# Side-chain changes in a minibinder against a talin 1-like protein

The surface the binder covered was mostly helical, with leucines, alanines and a phenylalanine bordered by charged side chains. It belonged to a talin 1-like rod-segment domain-containing protein from Alphaproteobacteria.

Target sequence: MSQLIKLEKRFEKALEKLELALSKNNLKEDAKNSKKKEAIVKGIHHNIDDLLVKIEYLEKAATNDANEIDKLVRKLKEIFELEDD

The starting binder had 63 residues and met the target through the first of its two helices.

Starting sequence: SKAGRIEILSIILELHELMIQMIDEMLKDPSLSDGMRASLRSSKSANERAAQSVRDMIEEVKN

The two are predicted to dock like this:
Amino acid sequence: MSQLIKLEKRFEKALEKLELALSKNNLKEDAKNSKKKEAIVKGIHHNIDDLLVKIEYLEKAATNDANEIDKLVRKLKEIFELEDD
Amino acid sequence: SKAGRIEILSIILELHELMIQMIDEMLKDPSLSDGMRASLRSSKSANERAAQSVRDMIEEVKN
Repeated sequence: MSQLIKLEKRFEKALEKLELALSKNNLKEDAKNSKKKEAIVKGIHHNIDDLLVKIEYLEKAATNDANEIDKLVRKLKEIFELEDD
Repeated sequence: SKAGRIEILSIILELHELMIQMIDEMLKDPSLSDGMRASLRSSKSANERAAQSVRDMIEEVKN
């Protein structure tokens, strides 16, 4: 459990680094050299977009799993309390 | 730039490697259902394939 928390914090830091790197590179376009750079950046953006979709899917799946576990724990507590009655 | 592309790809690789490590930590829980375990293993395989693809892209950029 504590190892997972440490990994989650490292993951959040890496996401921040990615956001900064994307912003930095998106601000460097100029009109004359943009066609050659655009082709290279478009390839990178496609790969980044594919990875961002996968990251969002995993984050949603992890969030959904945590919500389902929380609901199950709440149901079990209710069952134990009702059975004592 | 070449350096900018390598920076972005390297961070993407780090994200995939961290996801793999997080999944491995989750899989250590013996109380996971078989369905959750299978879902995590599928996600791990997808991240491993993506990580290798990113490594290949980094090498392509360097060449």

None of these binders was made or assayed, so all structures and outcomes are computed. Each variant was built from and compared with the best design so far, its parent.

## R5->M

Binder R5, in the first helix, had no lasting target contact. The sequence containing R5->M was predicted to bind more tightly and became the parent. M5 only grazed target L27, but the binder shifted, bringing its L15, M19 and M26 against target I44, N47 and L51, respectively. That wider packing probably supplied the gain.

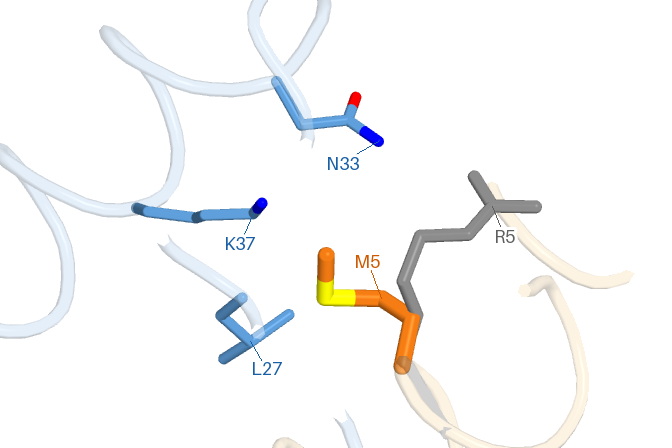
R5->M near target L27, N33 and K37, with the old binder overlaid on the new pose (old side chain gray, new orange, target blue). Only one of the repeated predictions is pictured each time, with dashes for its possible hydrogen bonds; a bond that most other predictions lack is treated as absent in the text.

## L18->E and E59->A

Binder L18 lay against target R10 and F11, while E59, in the second helix, had no regular partner. With both changes, the binder appeared to bind more tightly in the model, and both were kept. E18 retained the packing and hydrogen-bonded to the backbone of target F11; A59 stayed free. Binder L15 also reached target L18, and binder M57 reached target K36. Neither change could be credited alone.

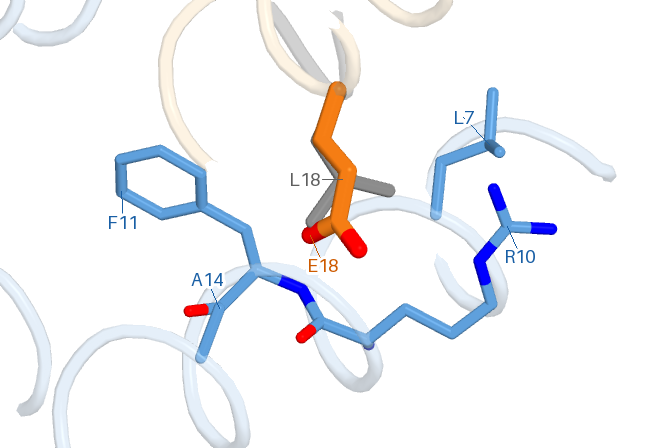
L18->E beside target L7, R10, F11 and A14.

## E25->Y and A50->Y

Binder E25 rested on target Q3, L4 and L7, and binder A50 brushed target N47. Computationally, the double tyrosine variant bound much less favorably than the parent and was dropped. Both rings packed against those same neighbors, but binder L15 lost target I44 and binder M26 lost target L51. The added bulk may have unsettled the fit.

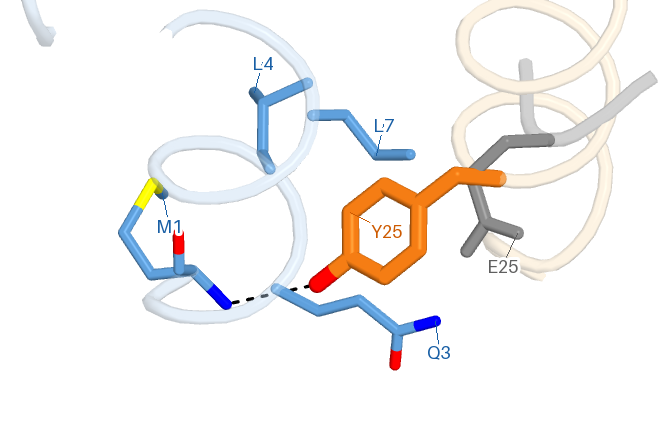
E25->Y beside target M1, Q3, L4 and L7.

## E18->L and M19->A

Binder E18 contacted target R10 and F11, while binder M19 sat among target F11, N47, I48 and L51. The sequence containing both changes was predicted to bind far more loosely. L18 kept the packing without the hydrogen bond, A19 scarcely reached target F11, and the binder moved. I suspect the lost methionine bulk, though it was not tested separately.

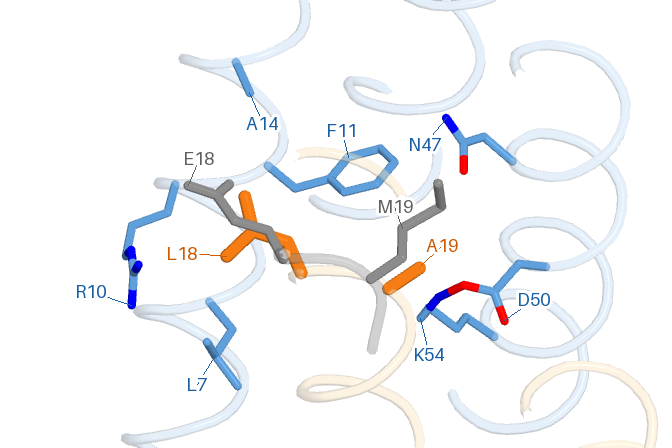
E18->L and M19->A with target residues including R10, F11 and N47.

## S53->R

Binder S53, in the second helix, made no consistent target contact. With S53->R, the modelled binder appeared to bind much less tightly. The arginine found no partner either, and although binder S43 gained packing against target K54, the contacts did not explain the loss.

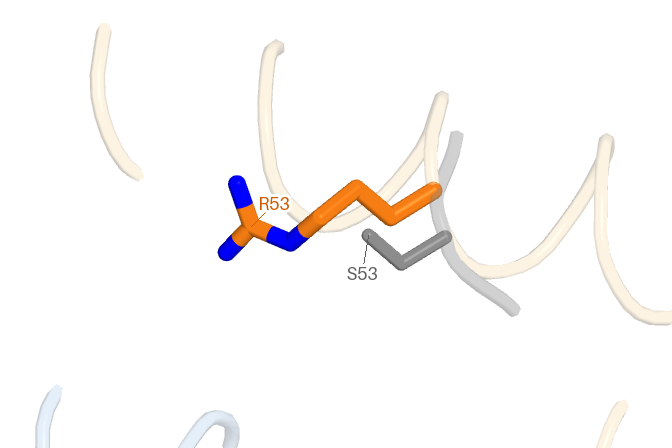
S53->R, with no target residue near enough to draw.

## S1->E

Binder S1, in the terminal loop, lightly touched target N25. Computationally, the binder carrying S1->E bound unfavorably compared with the parent. E1 held no stable contact. Repulsion from nearby target E29 is one possible reason.

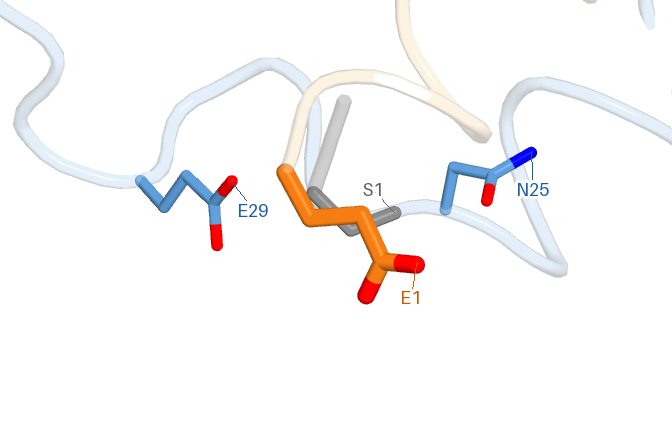
S1->E near target N25 and E29.

## V54->I

Binder V54, in the second helix, just reached target I40. The sequence containing V54->I was predicted to bind far more loosely. Although larger, I54 made no persistent target contact, and binder M57 came off target K36. The extra carbon may have disturbed how this helix sat.

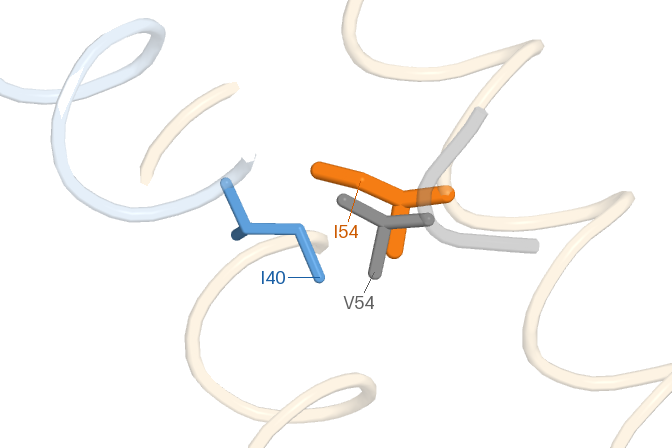
V54->I near target I40.

## E14->K

Binder E14 lay against target A14 and formed a salt bridge with target K17. With E14->K, the binder appeared to bind much less tightly in the prediction. The new lysine put a positive charge beside target K17, probably turning attraction into repulsion. Binder E18 also lost its hydrogen bond to the target backbone.

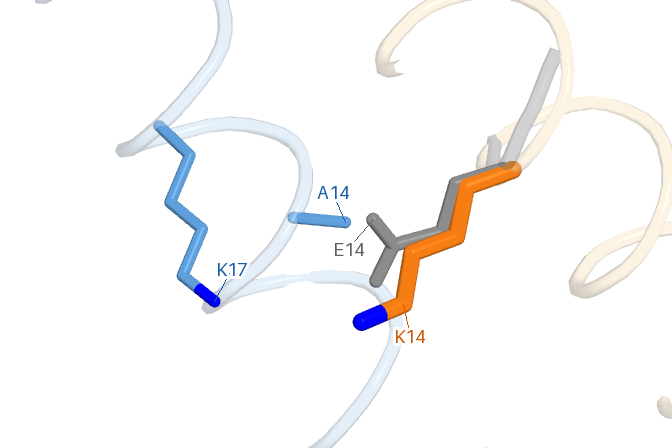
E14->K beside target A14 and K17.

## L15->M

Binder L15 nestled among target F11, A14, L15, L18 and I44. Computationally, the binder carrying L15->M bound much less favorably than the parent. Methionine reached the same residues, while binder M5 lost target K37 and binder E14 lost target A14. This hydrophobic hollow probably suited branched leucine better than a longer, more flexible chain.

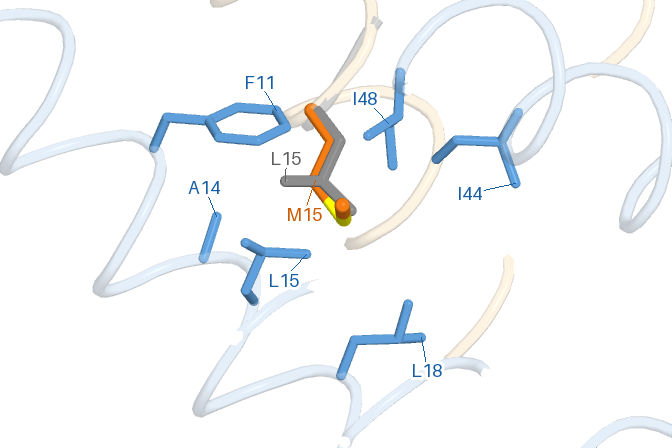
L15->M among target F11, A14, L15, L18, I44 and I48.

## I23->M

Binder I23, late in the first helix, leaned on target L51. The sequence containing I23->M was predicted to bind more loosely. M23 kept that contact, binder M19 gained target I44, and binder M5 traded target K37 for N33. These exchanges offered no clear explanation.

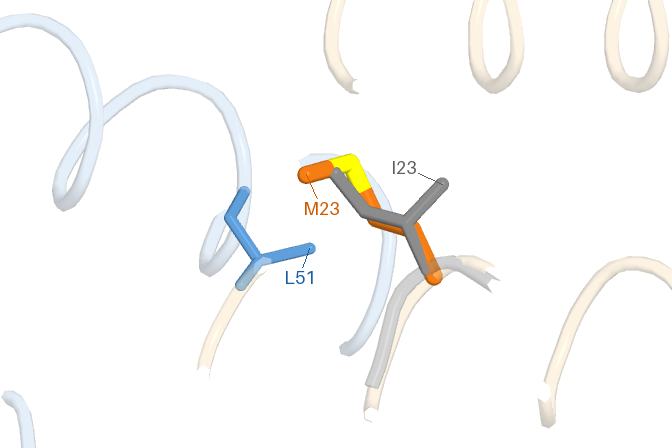
I23->M beside target L51.

## I8->Y and E25->H

Binder I8 fitted against target A21, L22 and N25; at the other end of the helix, binder E25 covered target Q3, L4 and L7. With both changes, predicted binding was far weaker. The binder could not be placed reliably, so its new contacts were unknown. Tyrosine may have been too large, but the histidine could also have contributed.

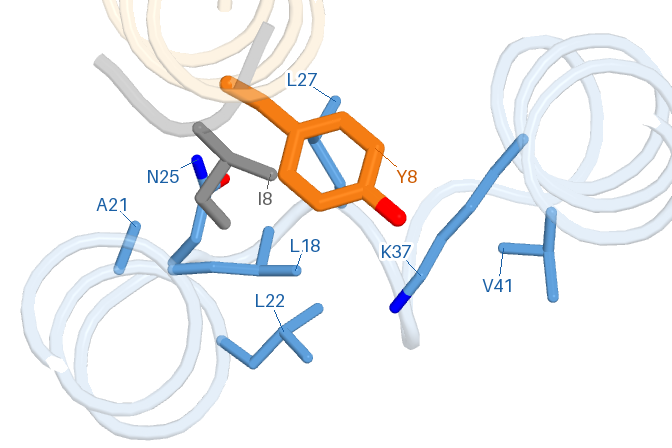
I8->Y with target residues including A21, L22 and N25.

## L15->G

Binder L15 filled the hollow formed by target F11, A14, L15, L18 and I44. Computationally, the binder carrying L15->G compared very unfavorably with the parent. No trustworthy bound arrangement emerged. Glycine removes the side chain and tends to destabilize helices, and either effect could have mattered.

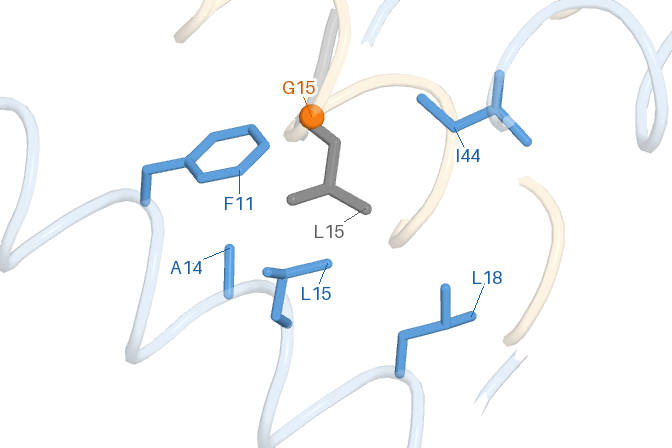
L15->G overlaid on the parent's pose, with target F11, A14, L15, L18 and I44.

## M5->R and E18->L

Binder M5 lay along target K37, and binder E18 against target R10 and F11. The sequence containing both reversions was predicted to bind far more loosely. R5 formed a salt bridge with target E29 and binder L18 kept the local packing, but binder L9, L15 and H16 lost target I40, L18 and I44, respectively. Only E59->A now differed from the start, so that change alone apparently could not deliver the earlier gains.

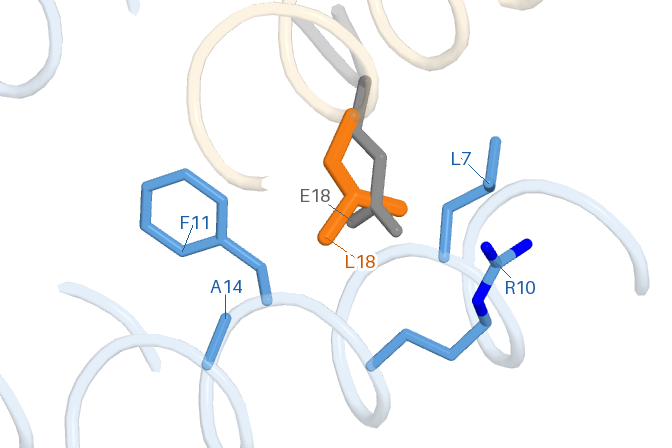
E18->L beside target L7, R10, F11 and A14.

## E18->K

Binder E18 sat against target R10 and F11, hydrogen-bonded to the latter's backbone. With E18->K, the modelled binder appeared to bind much less tightly. Its placement was too uncertain to assign contacts, but a positive charge beside target R10 would plausibly be repelled.

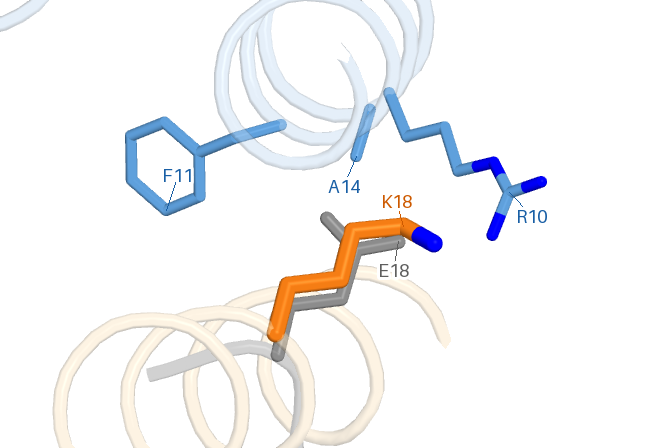
E18->K with target R10, F11 and A14.

## S43->G

Binder S43, in the second helix, hydrogen-bonded to target D50 and K54. Computationally, the binder carrying S43->G bound favorably compared with the parent and replaced it. G43 only skimmed target Y57, but the binder resettled. Its M5 gained target I40 and I44, and its S1 backbone hydrogen-bonded to target D30, while its L9 left target I40 and its I12 left target I40 and I44. Giving up the serine's hydrogen bonds may have allowed a better overall fit.

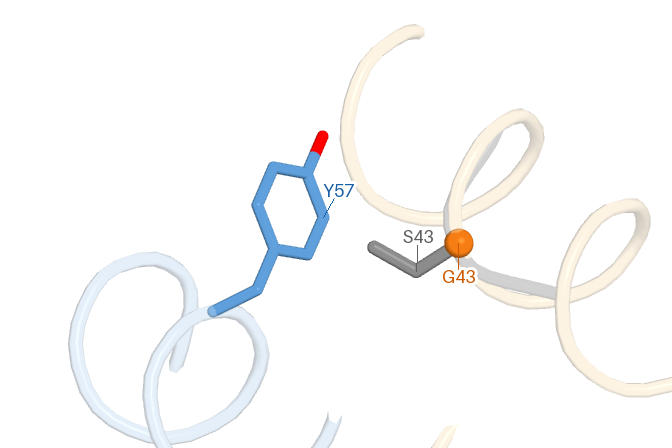
S43->G near target Y57, with the old binder overlaid on the new pose.

## E18->L and D34->E

Binder E18 still engaged target R10 and F11, whereas D34, in the second helix, had no steady partner. The sequence containing both changes was predicted to bind about as tightly as the parent, which was retained. L18 kept the packing without the hydrogen bond, and E34 remained free. Binder Q21 lost its hydrogen bond to target R10, and binder M22 lost target E8. Unless E34 compensated, glutamate at binder position 18 seemed dispensable in this background.

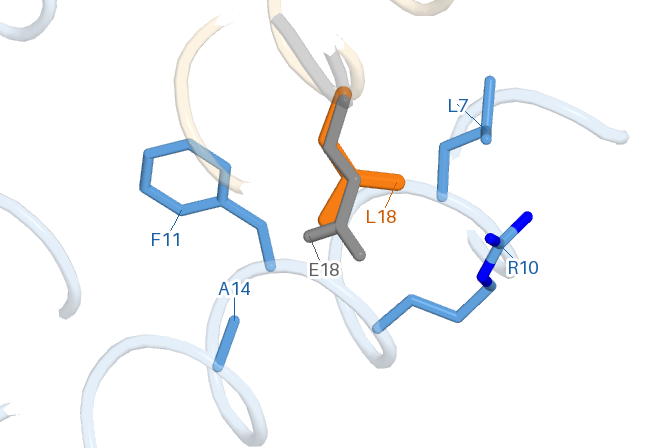
E18->L near target L7, R10, F11 and A14.

## What the target wants from a binder

The best design carried R5->M, L18->E, S43->G and E59->A. It was predicted to bind far better than the start, with a confidently modelled interface.

Final sequence: SKAGMIEILSIILELHEEMIQMIDEMLKDPSLSDGMRASLRSGKSANERAAQSVRDMIAEVKN

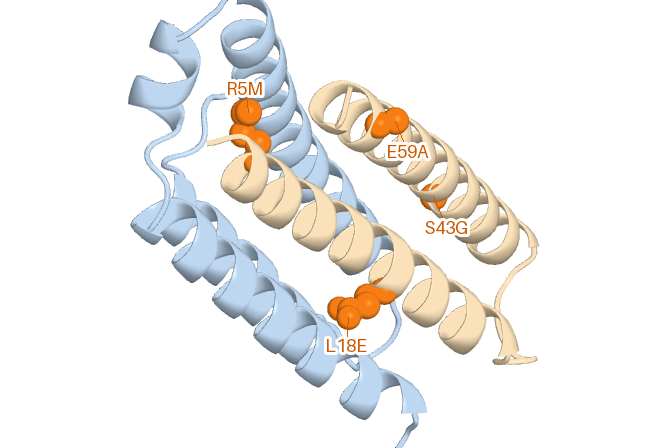
The final complex, with the target pale blue, the binder pale orange and side chains differing from the start as orange spheres.

The predictions favored a hydrophobic face on the binder's first helix. At its center, binder L15 met target F11, A14, L15 and L51, and neither methionine nor glycine could replace it. Binder M19 spanned target F11, K54 and I55, and binder I8 covered the patch around target A21 and L22, though both were changed only in pairs. Methionine was preferred to arginine at binder position 5, and isoleucine to methionine at 23. Binder I11, I12, M22 and M26 extended this face but were never varied.

Along the edge, the predictions favored glutamate at binder position 14, opposite target K17. Binder position 18, beside target R10, took glutamate or, in the last background, apparently leucine. Glycine was preferred to serine at binder position 43.

They disfavored lysine at binder positions 14 and 18, and the paired changes that put rings at 8, 25 and 50. S1->E, S53->R and V54->I also weakened predicted binding, so positions with little target contact were not necessarily free to change.